An arginine projects from a helix of the target, a plasmid stabilization system protein from Cyclobacteriaceae, amid hydrophobic side chains and lysines. The binder modelled against this site is a nanobody.

Target sequence: MIFKVKFLPASKGDIDEIFSWYEKQNKIAAKKFLIGLRSKLKYIQKHPLHCQVVYKGIRSILIDKFPYQIHFLVEEDTSLIIVFSITHTSRDPEVWKKRLK

Starting nanobody: EVQLVESGGGLVKPGGSLRLSCAASGRSISPYDLAWFRQAPGKEREFVSAIDFLGSTLYADSVKGRFTISRDNAKNSLYLQMNSLRAEDTAVYYCAAGLLIIFPGGPPDEAYWGQGTLVTVSS

Predicted structure:
């Protein structure tokens, strides 16, 4: 079973900011980041409940070889994954916790 | 937010050609997969072609060999070259952008969509 993915507007902004930052520095790294991000999104579509719950049902998964993690919620009844953030692993968790309303 | 605007539609005779454009604004399309869908009157929106963020392409069987999809990230634009047009190609054509474009079977749930451009193939 493959879950559908939706992004909060803020999480789409996270991706744009990270991509823009890498693209200005190293276009190869920017592409590798996108490949890694897509790989993890495909993983959570197939195995949404395998990732650890870290706060109020929100789950987390690390993007391989990049210091960024995806925070997401799983709605099993509708087979939906809602991506709340893609943020640096050292970032204050409050940044994405505020998006829970 | 990505805003998408299609252009280049019109009336063309069977066997003719049209080139559709989709201009994006708000954000760069570089990180996104891009696609064309079309919807004929009374029918569901159907997949036409896609080009992923790495440039790899996919075509519906009904358009293979006649349509060519391309993207220009520097111009923030997506294109569809349509050759050997047939009456069955008559539809409103929509561009879409998303991180996880679903191949044939339906429109992506989380994609950004344009408003559409009408292509009419008629004598």
């Amino acid at each position: 079973m493959i879950f559908k993915v939706k992004f909060l507007p803020a999480s789409k902004g996270d991706i744009d900011e990270i991509f823009s930052w890498y693209e200005k520095q190293n276009k190869i790294a920017a592409k590798k980041f996108l490949i890694g991000l897509r790989s993890k999104l495909k993983y959570i579509q197939k195995h949404p409940l395998h990732c650890q719950v870290v706060y109020k049902g929100i789950r987390s998964i690390l993007i391989d070889k990049f210091p960024y993690q995806i925070h997401f919620l799983v709605e099993e009844d509708t087979s939906l994954i809602i991506v709340f953030s893609i943020t640096h692993t050292s970032r204050d968790p409050e940044v994405w916790k505020k998006r829970l309303k | 937010e990505v805003q998408l605007v299609e252009s280049g539609g019109g009336l063309v005779k069977p066997g003719g050609s049209l080139r559709l454009s989709c201009a994006a604004s708000g954000r760069s399309i570089s990180p996104y997969d891009l696609a064309w869908f079309r919807q004929a009157p009374g029918k569901e929106r159907e997949f036409v072609s896609a080009i992923d963020f790495l440039g790899s392409t996919l075509y519906a069987d009904s358009v293979k060999g006649r349509f060519t999809i391309s993207r220009d990230n520097a111009k923030n634009s997506l294109y569809l070259q349509m050759n050997s047009l047939r009456a069955e190609d008559t539809a409103v054509y929509y561009c879409a952008a998303g991180l996880l474009i679903i191949f044939p079977g339906g429109p992506p749930d989380e994609a950004y969509w344009g408003q559409g451009t009408l292509v009419t193939v008629s004598s």

That arginine is the target's Arg38. Numbering runs sequentially along each chain, not by an antibody scheme. All structures and binding outcomes here are predicted, not measured. Each trial makes one substitution in the running best, initially the starting nanobody.

## Trial 1

Q: The binder's Phe53, in CDR2, rests against the target's Leu34, Ile35 and Arg38. What follows from changing phenylalanine 53 to aspartate?

A: The variant ranks worse and cannot be placed confidently on the target. A short, charged side chain probably suits this largely hydrophobic patch poorly.

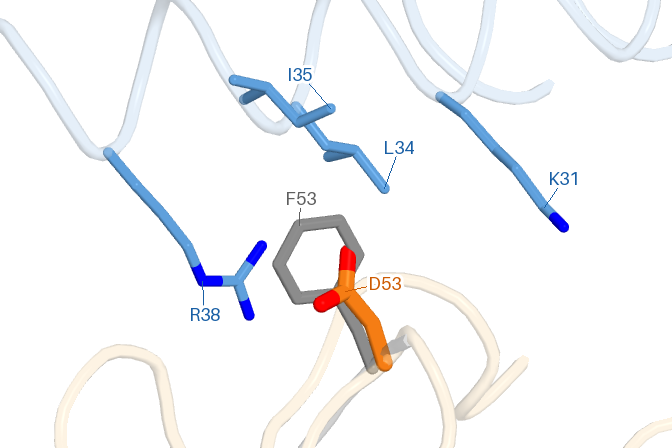
Phenylalanine 53 (gray) to aspartate (orange), overlaid on the earlier pose, with target Lys31, Leu34, Ile35 and Arg38 in blue. Throughout, dashed lines are the polar contacts of just the one model drawn; some don't hold up in repeat predictions, and the text doesn't count them.

## Trial 2

Q: Against the same patch, how does phenylalanine 53 to arginine fare?

A: Predicted binding is reduced, again without a reliable pose. Arginine has length, but probably brings unwelcome positive charge near the target's Arg38.

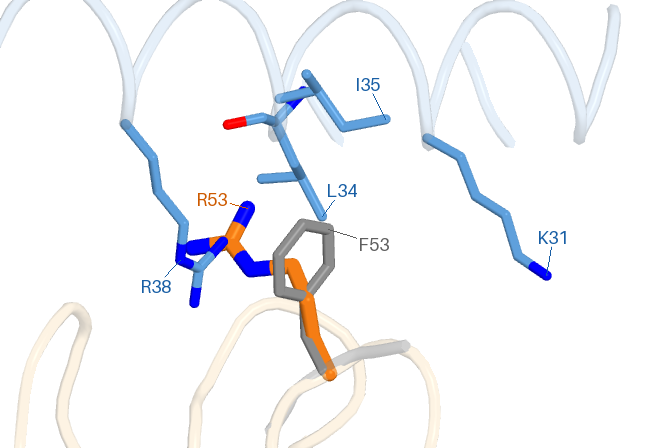
Phenylalanine 53 to arginine, overlaid on the earlier pose, with target Lys31, Leu34, Ile35 and Arg38.

## Trial 3

Q: In CDR3, Leu99 touches the target's Phe7, and its backbone hydrogen-bonds to Arg38. What does leucine 99 to isoleucine do?

A: Predicted binding is essentially unchanged, and leucine stays. Ile99 touches target Ile15 instead, while the binder's Tyr32, Phe103 and Glu110 gain contacts. One aliphatic side chain seems to serve about as well as the other.

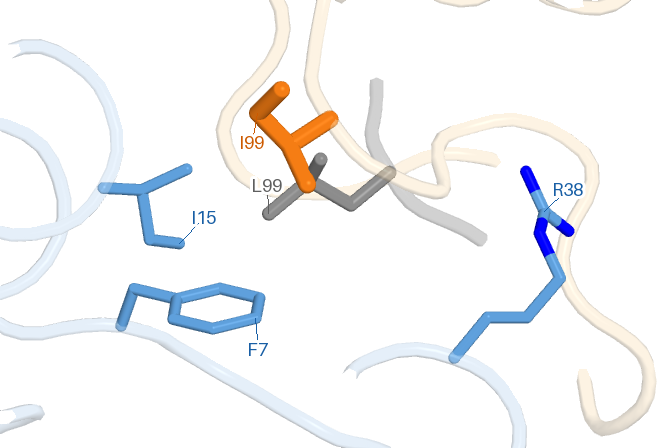
Leucine 99 to isoleucine, with target Phe7, Ile15 and Arg38.

## Trial 4

Q: Ile101 in CDR3 has no consistent contact with the target. What comes of isoleucine 101 to glutamate?

A: Predicted affinity increases greatly, and this becomes the running best. Glu101 forms a salt bridge with the target's Lys42, the likely source of the gain. The binder's Leu99 also moves from target Phe7 to Ile15.

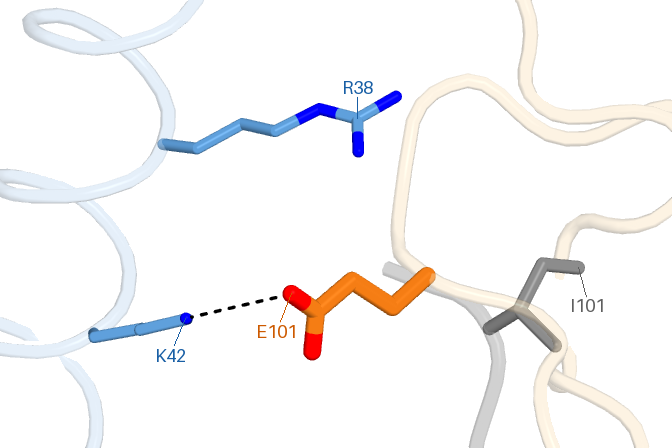
Isoleucine 101 to glutamate, with target Arg38 and Lys42.

## Trial 5

Q: The binder's Leu99 now lies against target Ile15, keeping its backbone bond to Arg38. How does leucine 99 to arginine rank?

A: It ranks far worse, and no trustworthy pose emerges. A positive charge is probably unwelcome between the target's Lys12 and Arg38.

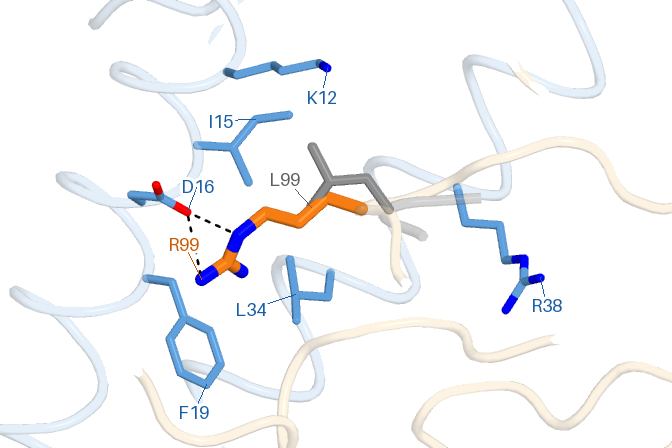
Leucine 99 to arginine, with target Lys12, Ile15, Asp16, Phe19, Leu34 and Arg38.

## Trial 6

Q: The binder's Phe53 now covers target Lys31, Leu34, Ile35 and Arg38. What about phenylalanine 53 to glycine?

A: The calculation strongly disfavors it. Gly53 only grazes Leu34 and Arg38, and a new contact between binder Leu100 and target Leu41 apparently cannot replace the ring's packing.

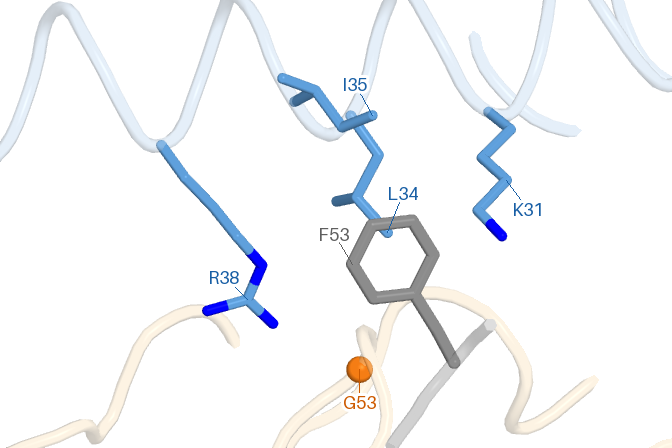
Phenylalanine 53 to glycine, with target Lys31, Leu34, Ile35 and Arg38.

## Trial 7

Q: Tyr112 in CDR3 hydrogen-bonds to the target's Lys12. What is the effect of tyrosine 112 to tryptophan?

A: The variant is predicted to bind worse. Trp112 leans on Lys12 without the hydrogen bond. Contacts gained by the binder's Tyr32, Leu99 and Leu100 do not compensate, suggesting that the hydroxyl matters.

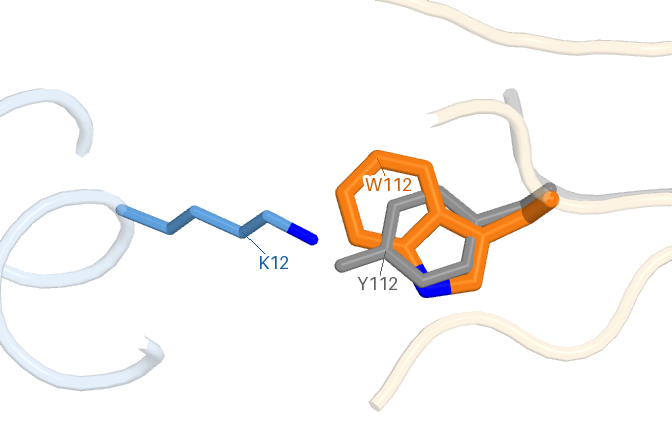
Tyrosine 112 to tryptophan, with target Lys12.

## Trial 8

Q: Leu54 in CDR2 touches the target's Lys31. How does leucine 54 to tryptophan compare?

A: Predicted affinity decreases. Trp54 keeps Lys31 and also reaches target Ile35, so the contacts do not explain the loss.

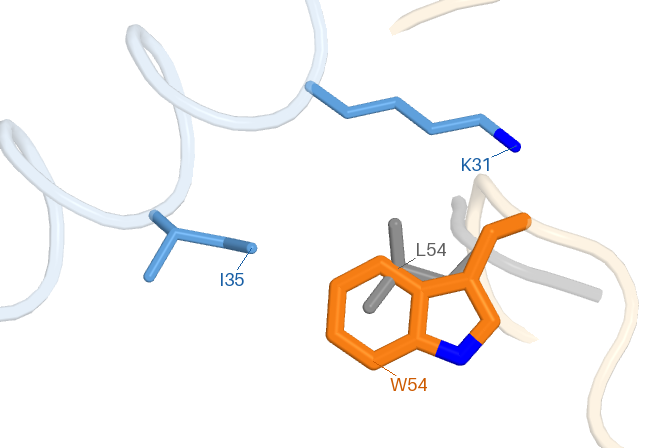
Leucine 54 to tryptophan, with target Lys31 and Ile35.

## Trial 9

Q: Gly98 in CDR3 just brushes the target's Arg38. What happens with glycine 98 to serine?

A: Predicted binding is improved, and Ser98 joins Glu101 in the running best. Serine's contact with Arg38 is equally marginal, leaving the gain unexplained, though replacing a flexible glycine may steady the loop.

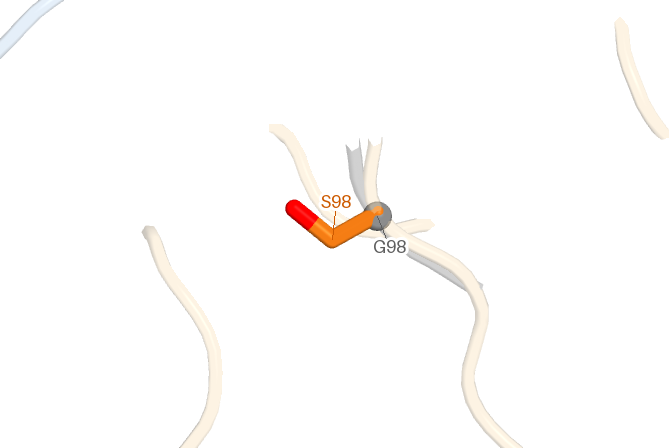
Glycine 98 to serine, with no target residue near enough to draw.

## Trial 10

Q: Ser28 in CDR1 has no lasting partner on the target. Does serine 28 to histidine matter?

A: It ranks about the same and is not kept. His28 scarcely reaches target Asp16, consistent with a peripheral position.

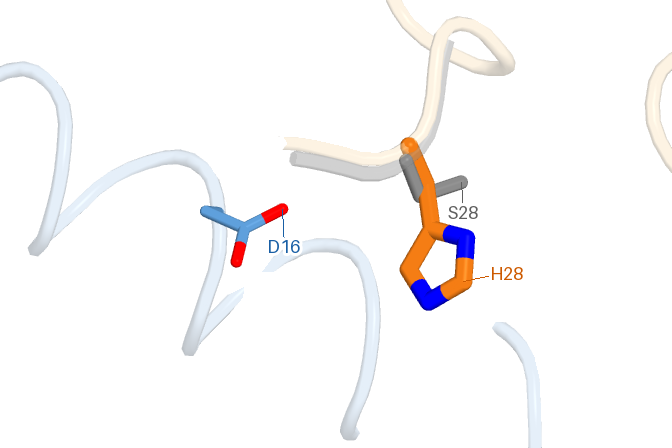
Serine 28 to histidine, with target Asp16.

## Trial 11

Q: Glu110 in CDR3 lies against the target's Lys6 and forms a salt bridge with Lys12. What does glutamate 110 to aspartate do?

A: Predicted affinity holds about level, and glutamate stays. The shorter Asp110 instead hydrogen-bonds to the backbone of target Phe7, which may offset the lost contacts.

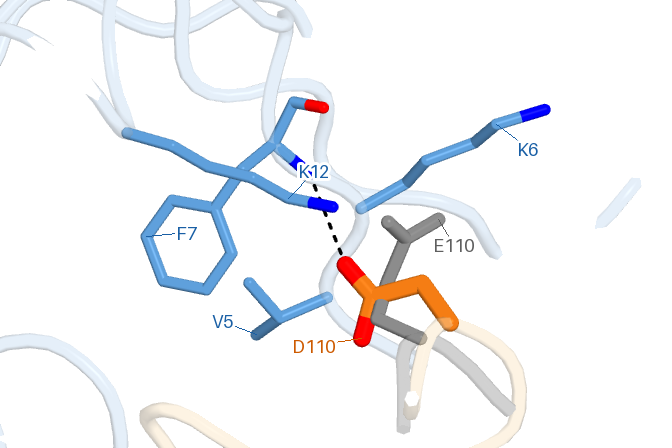
Glutamate 110 to aspartate, with target Val5, Lys6, Phe7 and Lys12.

## Trial 12

Q: The binder's Glu101 pairs with target Lys42. With Ser98 now in the loop, what follows from glutamate 101 to isoleucine?

A: The reversal ranks far worse. Ile101 only skims target Arg38, and although binder Pro31 gains contacts with Leu34 and Arg38, the salt bridge is gone. This supports the charge pair as the reason glutamate is favored.

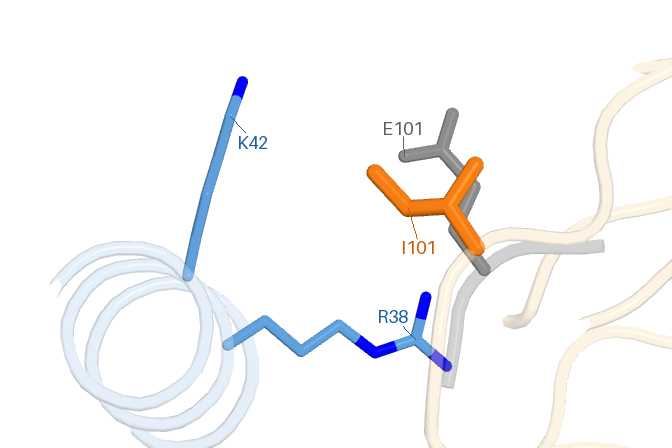
Glutamate 101 to isoleucine, with target Arg38 and Lys42.

## Trial 13

Q: The binder's Leu99 touches target Lys12 and Ile15, with its backbone bonded to Arg38. How does leucine 99 to glutamine fare?

A: Predicted binding is about unchanged, so leucine remains. Gln99 keeps those contacts and adds hydrogen bonds to target Asp16 and the Lys12 backbone. Elsewhere, the binder's Tyr32 and Glu110 gain contacts while its Ser30 leaves target Phe19. The cost of burying a polar group may cancel the new bonds.

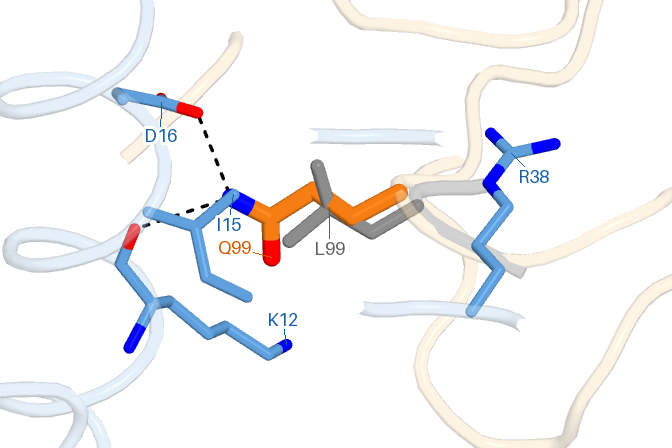
Leucine 99 to glutamine, with target Lys12, Ile15, Asp16 and Arg38.

## Trial 14

Q: The binder's Phe53 sits on target Lys31, Leu34, Ile35 and Arg38. What comes of phenylalanine 53 to tyrosine?

A: The two rank about equally, and phenylalanine is retained. Tyr53 still covers Leu34, Ile35 and Arg38, with some rearrangement of CDR1 contacts. The aromatic ring appears to be what counts.

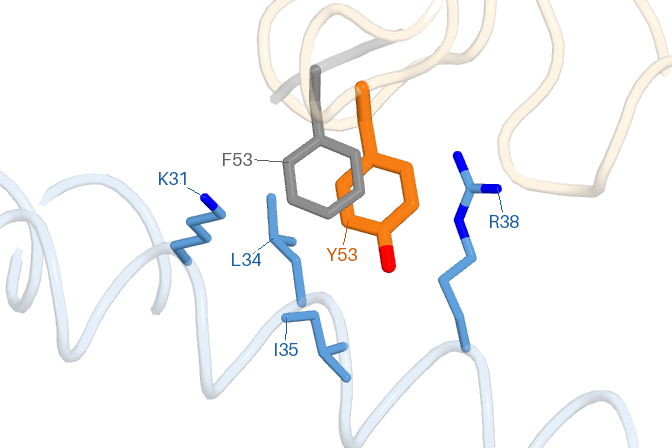
Phenylalanine 53 to tyrosine, with target Lys31, Leu34, Ile35 and Arg38.

## Trial 15

Q: Pro31 in CDR1 rests on the target's Phe19. What is the result of proline 31 to phenylalanine?

A: The variant is predicted to bind far worse. Phe31 reaches target Phe19, Glu23, Lys31 and Leu34, but the pose shifts. Despite other new contacts, binder Arg27, Ser30 and Phe53 lose target Lys12, Phe19 and Leu34, respectively. The ring is probably too bulky for the original fit.

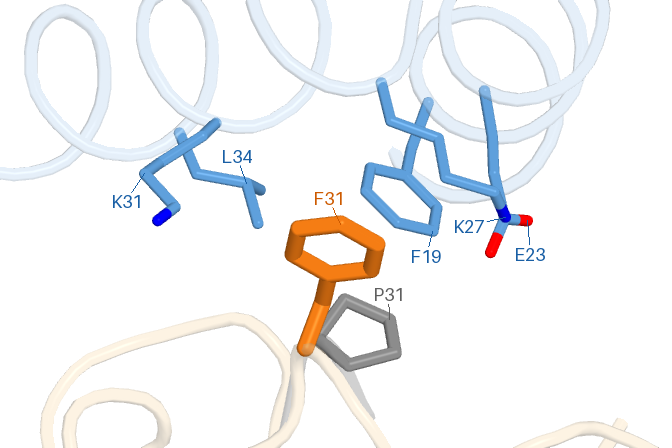
Proline 31 to phenylalanine, the old binder overlaid on the new pose, with target Phe19, Glu23, Lys27, Lys31 and Leu34.

## Trial 16

Q: Asp33 in CDR1 forms a salt bridge with the target's Arg38. How does aspartate 33 to methionine rank?

A: Predicted affinity decreases sharply. Met33 hardly meets Arg38, and binder Pro31 gains contacts with target Leu34 and Arg38. Losing the arginine's charge partner is the likely cause.

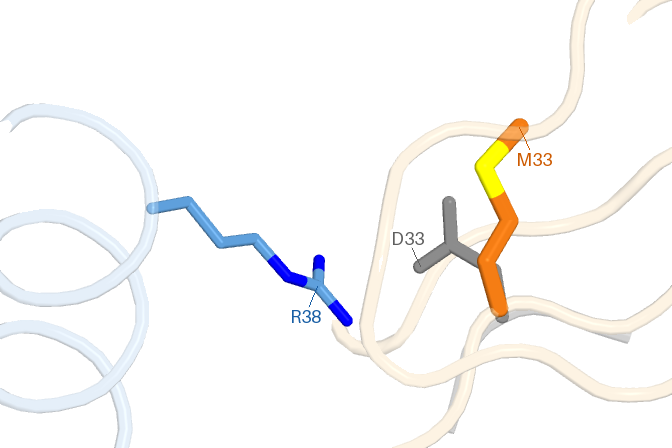
Aspartate 33 to methionine, with target Arg38.

## What the target wants

The overall best carries isoleucine 101 to glutamate and glycine 98 to serine. It ranks far better than the start, and its interface is predicted with moderate confidence.

Final nanobody: EVQLVESGGGLVKPGGSLRLSCAASGRSISPYDLAWFRQAPGKEREFVSAIDFLGSTLYADSVKGRFTISRDNAKNSLYLQMNSLRAEDTAVYYCAASLLEIFPGGPPDEAYWGQGTLVTVSS

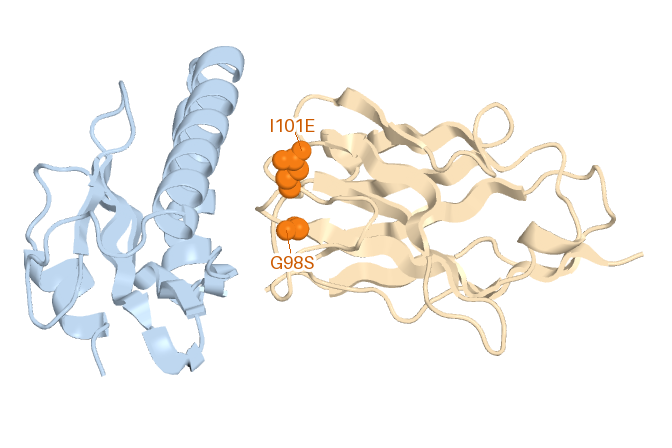
The final complex, with the target pale blue, the binder pale orange and the side chains changed from the start as orange spheres.

The predictions favor acidic side chains facing the target's basic ones, above all binder Asp33 at Arg38 and binder Glu101 at Lys42. They also favor phenylalanine or tyrosine at binder position 53, over target Leu34, Ile35 and Arg38. Around these anchors, the binder ranks best with compact Pro31 against target Phe19, Tyr112 hydrogen-bonded to target Lys12, and serine at 98.

Binder position 99 accepts uncharged leucine, isoleucine or glutamine, 110 takes either acid, and 28 tolerates histidine. The calculation disfavors arginine at 53 or 99, aspartate or glycine at 53, hydrophobic replacements for the acids at 33 and 101, and bulkier aromatics at 31, 54 and 112, even where they touch more of the target.